A lysine on one of the target's helices meets four side chains of the starting nanobody at once: a serine and a tyrosine hydrogen-bond to it, an aspartate pairs with its charge, and a tryptophan lies against it. The target is a gammaproteobacterial periplasmic protein containing a protein prenylyltransferase domain.

Target sequence: MNYNKGKKDDAAYYFASVVKNYPKSPKAADAMYKVGVIMQDKGDTAKAKAVYQQVINKYPGTDGAKQAQKRLNAM

Starting nanobody: EVQLLESGGGEVQPGGSLRLSCAASGFTVSRAMLSWYRQAPGKQREWVSVIFAGDFTVYAESVKGRFTISRDNAKNTLYLQMSSLRAEDTAVYYCTSDFVRGSGPPSGKIYWGQGTLVTVKP

Backbone model:
Amino acid sequence: MNYNKGKKDDAAYYFASVVKNYPKSPKAADAMYKVGVIMQDKGDTAKAKAVYQQVINKYPGTDGAKQAQKRLNAM
Amino acid sequence: EVQLLESGGGEVQPGGSLRLSCAASGFTVSRAMLSWYRQAPGKQREWVSVIFAGDFTVYAESVKGRFTISRDNAKNTLYLQMSSLRAEDTAVYYCTSDFVRGSGPPSGKIYWGQGTLVTVKP
Repeated sequence: MNYNKGKKDDAAYYFASVVKNYPKSPKAADAMYKVGVIMQDKGDTAKAKAVYQQVINKYPGTDGAKQAQKRLNAM
Repeated sequence: EVQLLESGGGEVQPGGSLRLSCAASGFTVSRAMLSWYRQAPGKQREWVSVIFAGDFTVYAESVKGRFTISRDNAKNTLYLQMSSLRAEDTAVYYCTSDFVRGSGPPSGKIYWGQGTLVTVKP
């Protein structure tokens, strides 16, 4: 388990590493979605939108992609 | 101490290419989230591209297909390869480290370089 007591920003770094190690796994989609959420929470909206779109494009049909689409629709 | 030094800017004709470099010290680029931003005269600074650990890359729509972000971990350097340049790409380009709070000082601070000017002639 990663960062149950940690900071969101360390978690974002960790999630990007999950994408590196497991690039075709649904875990990668979840991880990159969470990176998008962290960027959105920091107010970096342009970066967050682009990350969400990339999750959708790269990991279609995953829970991460579905959640990324919901975020984009609400933006 | 964290430092970012941009270079490679200059004047170029429309349709031309330039490669920007950002030499990093005080941290390892392979473990960082690094971005390029730009600011044209009279405009707000805008995000251009980001590279994450694992070399996952994302681009602003205005540059997608024309710009490529990359890094050389051995040289601890971030790059932005720009092609098919247009007048609207004229700006000061900045690299940044997106280190954030939670892993100790200075992790809660976004680090910026001094910028490098790219001028695309009319």

Every structure and binding effect here is computed, not measured. Numbering runs sequentially along each chain, without an antibody scheme. Mutations are always in the nanobody, and the residues they contact are the target's. Each variant is built on the incumbent, the best design so far.

The first variant changes Tyr59 to Met in CDR2, where the tyrosine only grazes target Ala50. Predicted affinity is essentially unchanged. Methionine finds no lasting partner, and the starting design stays.

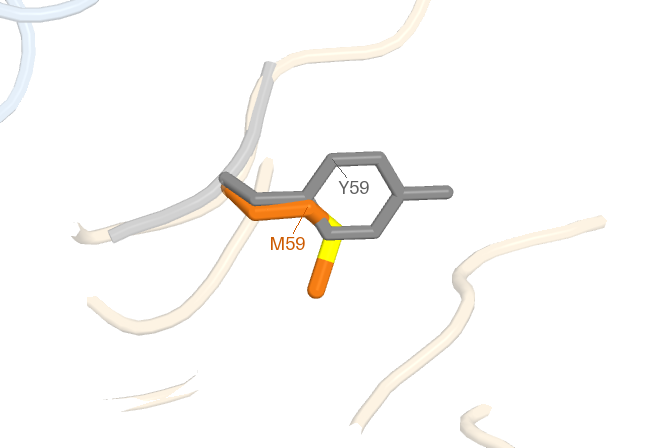
Tyr59 to Met, with the old side chain gray and the new one orange; target residues, otherwise blue, are too distant to appear. Throughout, dashed lines are the polar contacts of just the one model drawn; the text goes by what most predictions agree on, which may be fewer bonds.

In CDR3, Arg101 goes to His and Pro106 to Gly; the arginine brushes target Asp10, while the proline has no stable contact. The pair scores level with the incumbent and is set aside. His101 rests on target Tyr13, Gly106 stays free, and nanobody Phe52 loses target Met32.

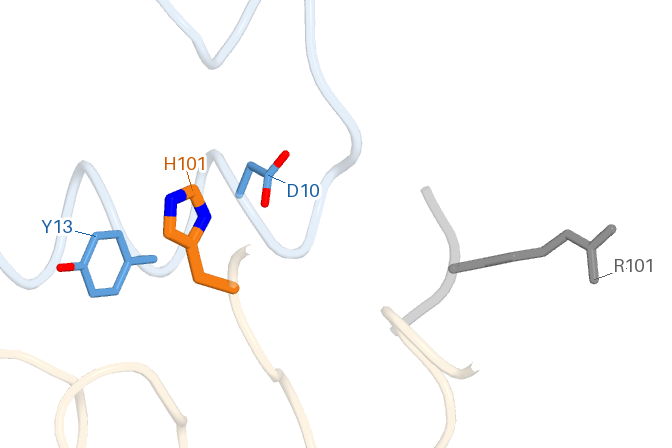
Arg101 to His beside target Asp10 and Tyr13, with the old binder overlaid on the new pose.

Asp98 to Glu lengthens the CDR3 acid that pairs with target Lys47. Predicted affinity holds steady, so aspartate remains. Glutamate bridges to both Lys42 and Lys47, but an extra salt bridge may barely repay the cost of shedding water.

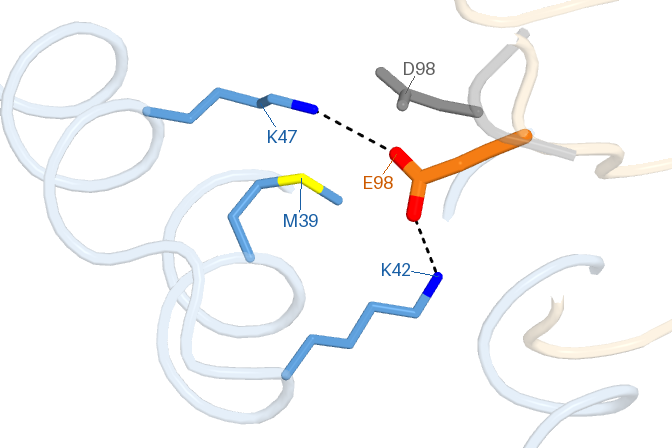
Asp98 to Glu with target Met39, Lys42 and Lys47.

Arg31 to Thr shortens a CDR1 residue that skims target Tyr13. There is no clear predicted gain or loss. Threonine settles against the ring, evidently to little effect, and is not kept.

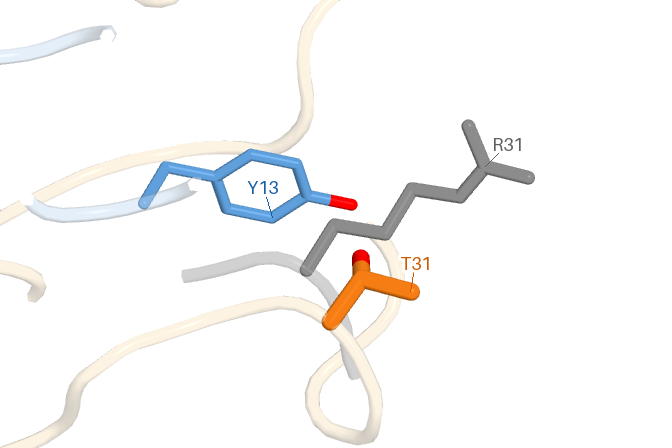
Arg31 to Thr beside target Tyr13.

Lys109 to Thr removes a CDR3 charge with no regular partner. The variant scores alongside the incumbent, which stays. Threonine makes no steady contact either.

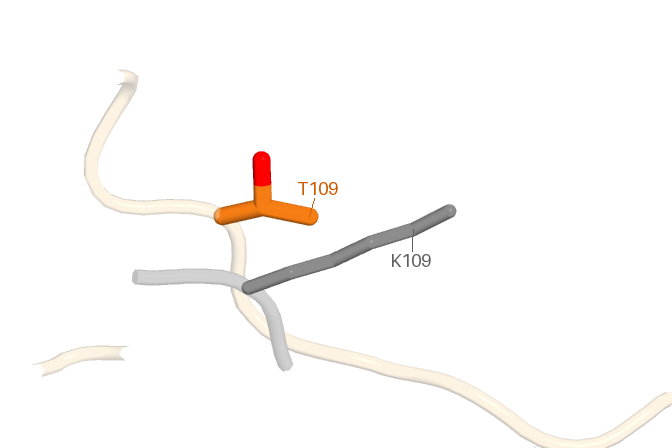
Lys109 to Thr, with no target residue near enough to draw.

Phe56 to Leu replaces a CDR2 ring lying across target Val19, Met32, Gln54 and Lys58. Predicted affinity rises, and this becomes the incumbent. Leucine keeps Met32 and picks up Ala16. Nanobody Phe52 trades target Met32 for Met39, Ala53 reaches target Tyr13, and Asp98 switches from target Lys47 to Lys42. A compact aliphatic side chain probably lets the loop seat better on this nonpolar patch.

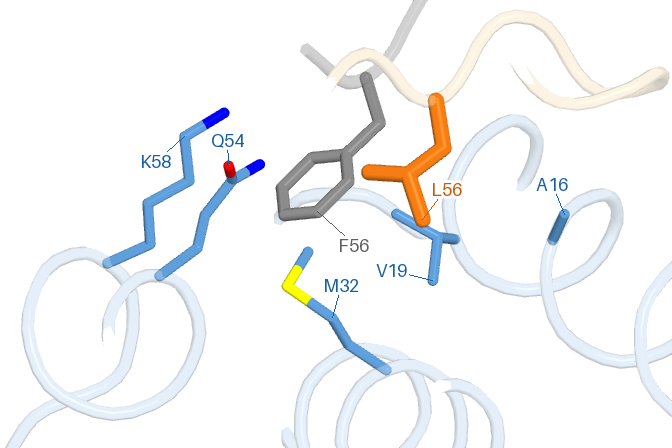
Phe56 to Leu among target Ala16, Val19, Met32, Gln54 and Lys58.

Gly54 to Met, Val58 to Met and Arg101 to Lys come together. The glycine lies near target Ala16, Ser17 and Lys20, the valine covers Ala50 and Val51, and the arginine now pairs with Asp10. The result is a large predicted loss. Met54 leans on Ser17 and Lys20, Met58 spreads over Met32, Val51 and Gln54, and Lys101 gives up the salt bridge. Crowding under CDR2 is plausible, though no single mutation can be blamed.

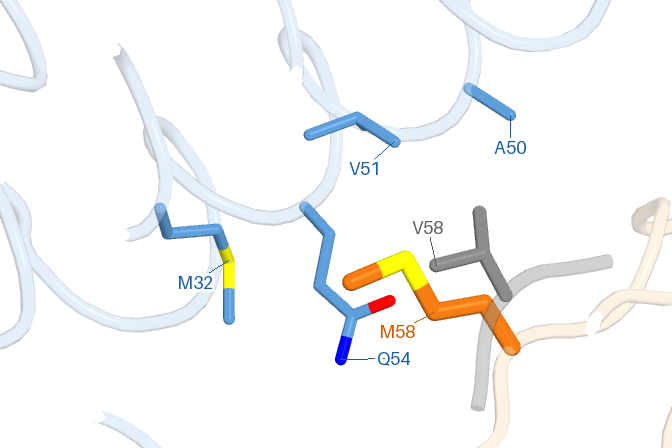
Val58 to Met with target Met32, Ala50, Val51 and Gln54.

Ser107 to Ala removes a CDR3 hydroxyl at the fringe of target Asp9. Predicted affinity hardly moves, and serine stays. Alanine only brushes Gly6 and Asp9, so the hydroxyl seems dispensable.

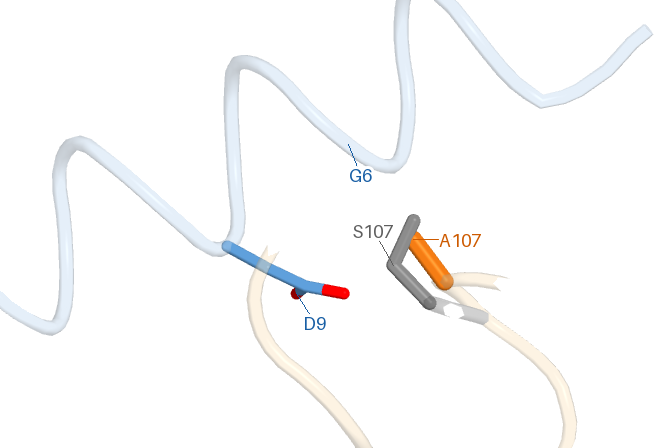
Ser107 to Ala near target Gly6 and Asp9.

The next variant combines Tyr59 to Arg, Arg101 to Lys and Ser107 to Thr. Of the old residues, only Arg101 is firmly engaged, with target Asp10. The combination scores about even and is not adopted. This time Lys101 preserves the salt bridge and also lies against Tyr13, while the other two remain peripheral.

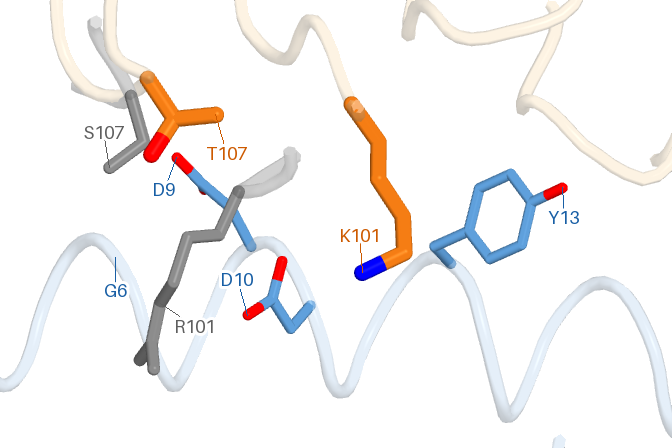
Arg101 to Lys and Ser107 to Thr near target Gly6, Asp9, Asp10 and Tyr13, with the old binder superposed on the new pose.

Met33 to Trp enlarges a CDR1 residue resting on target Met39, and Ser107 to Leu enlarges one near Asp9. Together they are expected to reduce affinity. Tryptophan spans Ala12, Ile38 and Met39, leucine finds no partner, and nanobody Phe52 exchanges target Ala16 for Val51. The indole may be displacing its neighbour, although its effect is not isolated.

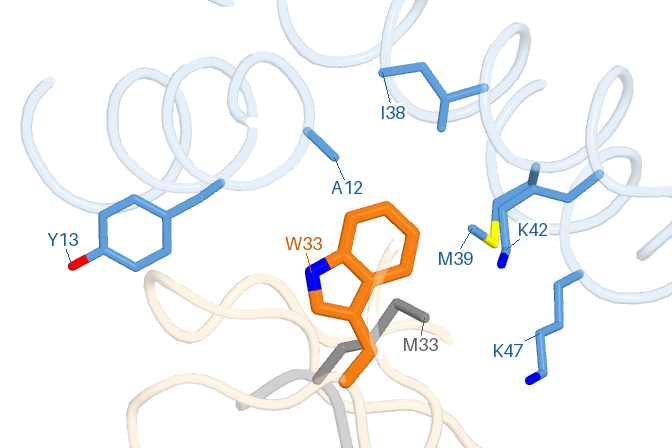
Met33 to Trp among target Ala12, Tyr13, Ile38, Met39, Lys42 and Lys47.

Within CDR3, Phe99 goes to Gly, Ser107 to Ala and Ile110 to Thr. The first two barely reach target Asp9, and the isoleucine has no steady contact. Predicted affinity increases, and all three are carried forward. The Gly99 backbone hydrogen-bonds to Asp9, while target Lys5 gains a hydrogen bond from Thr110 and a salt bridge from nanobody Asp98. Since Ala107 alone is neutral, the likelier explanation is that shedding two idle hydrophobic side chains lets the loop approach this charged helix.

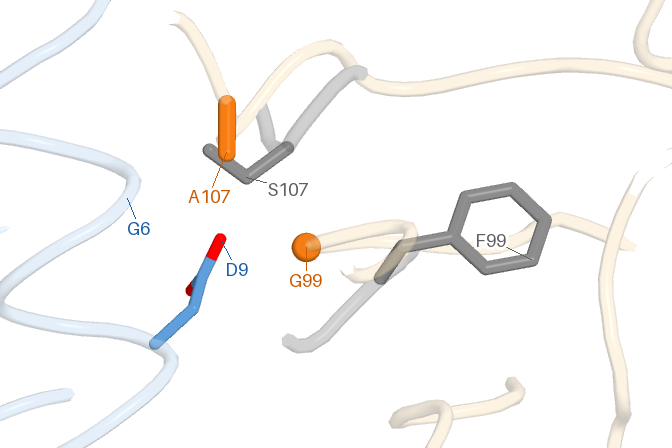
Phe99 to Gly and Ser107 to Ala beside target Gly6 and Asp9.

Gly108 to Ser adds a side chain where the CDR3 backbone hydrogen-bonds to target Lys5. The prediction is a draw, so glycine stays. Serine loses that bond, perhaps offset by a new salt bridge between nanobody Asp55 and target Lys20.

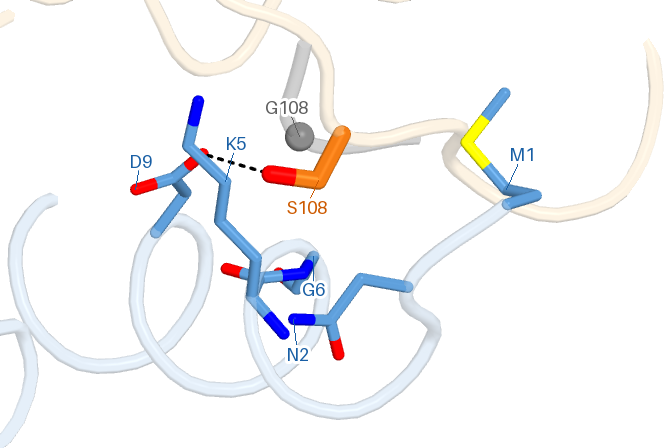
Gly108 to Ser near target Asn2, Lys5, Gly6 and Asp9.

Val50 to Tyr and Val58 to Thr in CDR2 accompany Asp98 to Glu. Val50 grazes target Lys47, Val58 sits on Ala50 and Val51, and Asp98 pairs with Lys5. Predicted affinity falls sharply. The pose shifts, with Tyr50 against Lys47 and Val51 and bonded to Gln54, Thr58 holding only Ala50, and Glu98 turned to Lys42. Glu98 is tolerated in the starting design, so suspicion falls on the added bulk and polarity in CDR2.

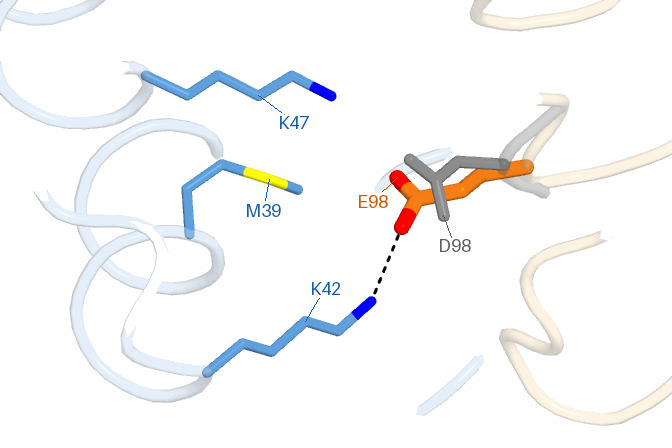
Asp98 to Glu with target Met39, Lys42 and Lys47, the old binder overlaid on the new pose.

Leu56 to His puts an imidazole where leucine contacts target Met32. This variant scores far below the incumbent. Histidine keeps Met32, reaches Lys58 and hydrogen-bonds to the target's Tyr59, but the nanobody moves: its Phe52, Ala53 and Val58 lose target Ala16, Tyr13 and Val51, respectively. The polar ring seems to win its bond at the expense of the whole loop's fit.

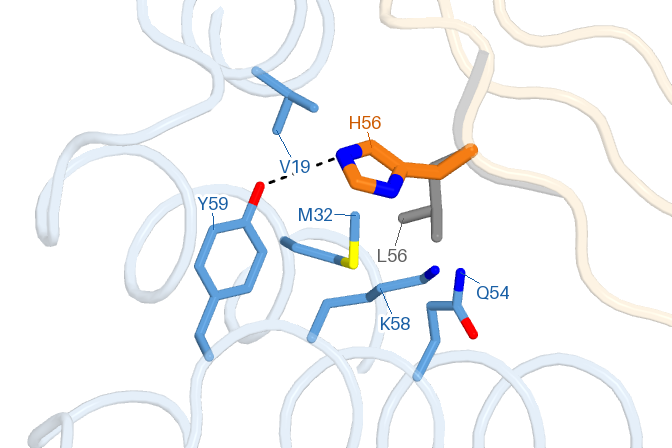
Leu56 to His among target Val19, Met32, Gln54, Lys58 and Tyr59, with the old binder superposed on the new pose.

Phe52 to Arg changes the CDR2 residue nestled among target Ala16, Val35, Met39 and Val51. The predicted loss is large. No reliable pose emerges, so new contacts cannot be read, but burying a charge among these nonpolar residues is presumably costly.

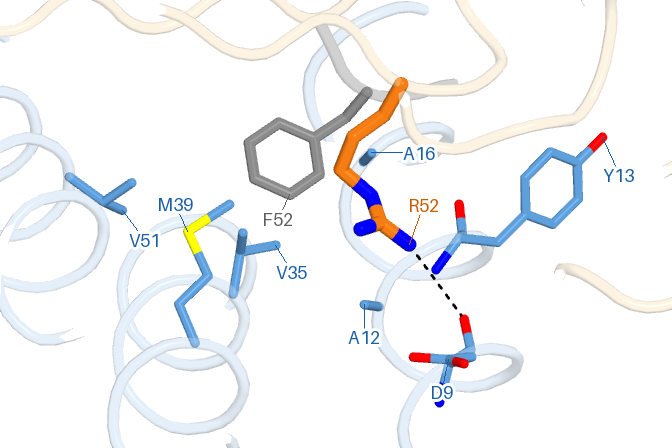
Phe52 to Arg with target residues including Ala16, Val35, Met39 and Val51.

Met33 to Glu places an acid where methionine lies on target Met39. The mutation is expected to enhance affinity and joins the incumbent. Glutamate retains the Met39 contact and forms salt bridges with Lys42 and Lys47. These apparently outweigh its closeness to target Asp9 and Asp44 and the loss of nanobody Tyr37's hydrogen bond to Lys47.

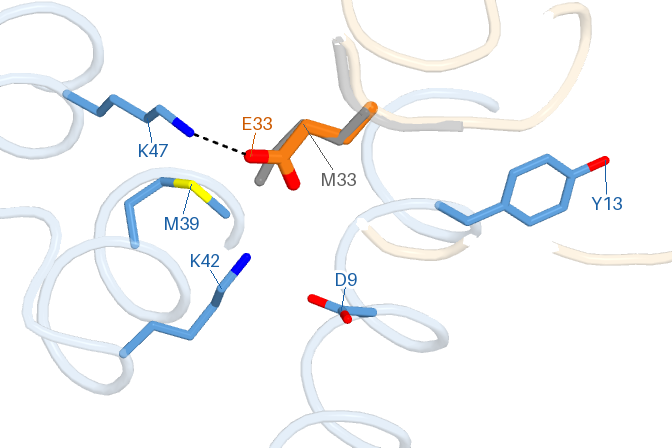
Met33 to Glu with target Asp9, Tyr13, Met39, Lys42 and Lys47.

Arg101 to Lys and Gly108 to Leu alter residues that make, respectively, a salt bridge to target Asp10 and a backbone bond to Lys5. Predicted affinity decreases. Both interactions go, Leu108 leans on Asn2, and nanobody Gly99 and Thr110 lose their hydrogen bonds to the target. Lys101 appears in an earlier neutral variant, which hints that leucine is reshaping the loop.

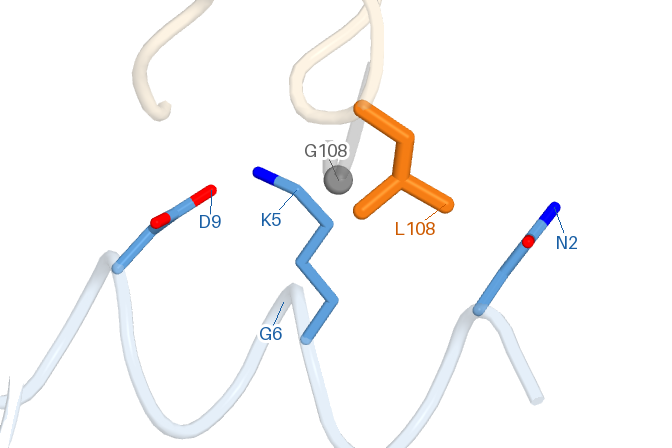
Gly108 to Leu near target Asn2, Lys5, Gly6 and Asp9.

Phe52 to Met is paired with Asp98 to Ser; the ring occupies its nonpolar patch, and the acid bridges to target Lys5. The variant scores below the incumbent. Methionine keeps Ala16, Val35 and Met39 but swaps Val51 for Ala12, and serine holds nothing. The missing ring, the missing salt bridge or both could be responsible.

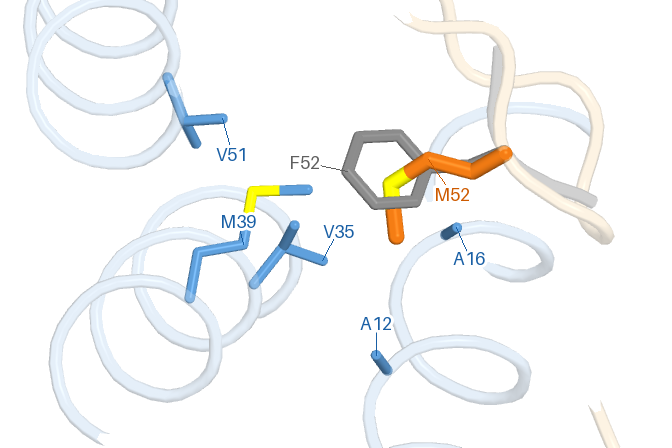
Phe52 to Met among target Ala12, Ala16, Val35, Met39 and Val51.

Ala53 to Gly removes a CDR2 methyl resting on target Tyr13, while Ala107 to His extends a residue that skims Asn2 and Gly6. The pair brings a predicted gain and is kept. Gly53 makes only glancing contacts, but His107 lies against Gly6 and Asp10, hydrogen-bonding to the Gly6 backbone and to Asp10. Those contacts plausibly outweigh the backbone bonds lost by nanobody Gly99 and Gly108, though neither mutation is tested alone.

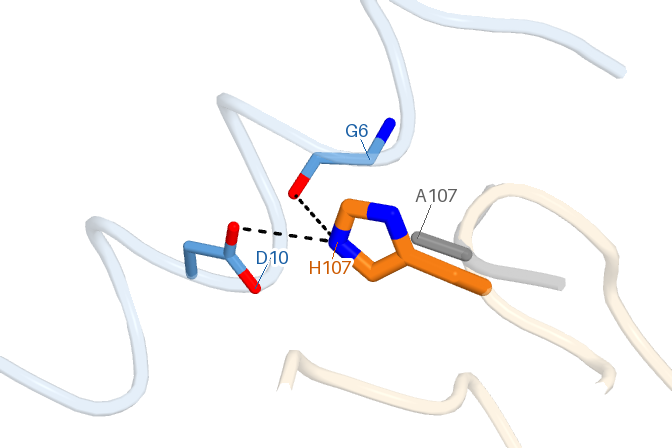
Ala107 to His beside target Gly6 and Asp10.

This variant is the best overall, with predicted affinity far above the start. It carries Met33 to Glu, Ala53 to Gly, Phe56 to Leu, Phe99 to Gly, Ser107 to His and Ile110 to Thr.

Final nanobody: EVQLLESGGGEVQPGGSLRLSCAASGFTVSRAELSWYRQAPGKQREWVSVIFGGDLTVYAESVKGRFTISRDNAKNTLYLQMSSLRAEDTAVYYCTSDGVRGSGPPHGKTYWGQGTLVTVKP

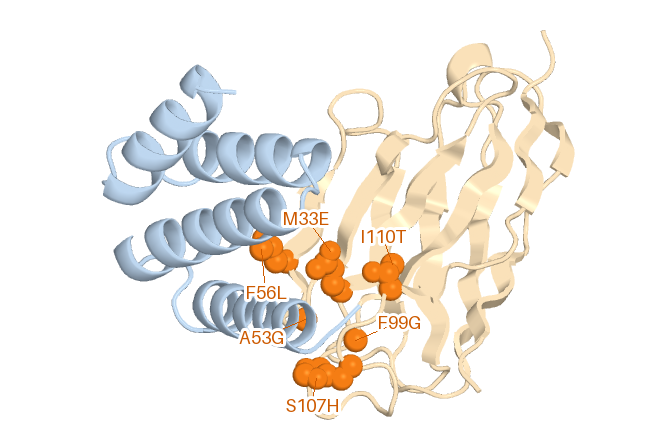
The final complex, target pale blue and nanobody pale orange, with side chains that differ from the start as orange spheres.

The predictions favor a closely fitted, nonpolar CDR2: phenylalanine at 52 over target Ala16, Val35 and Met39, leucine at 56 against Met32, and valine at 58 on Ala50 and Val51, with framework Trp47 alongside. Around that core they favor polar partners for the target's charges: glutamate at 33 for Lys42 and Lys47, aspartate at 98 and threonine at 110 for Lys5, and histidine at 107 for Asp10, with glycines at 53, 99 and 108 in the best combination. They disfavor a positive charge at 52, a polar ring at 56 and, less certainly because the mutations come in groups, extra bulk at 33, 50, 54, 58 or 108. Added contacts tend to bring no predicted benefit when they disturb the seating of CDR2.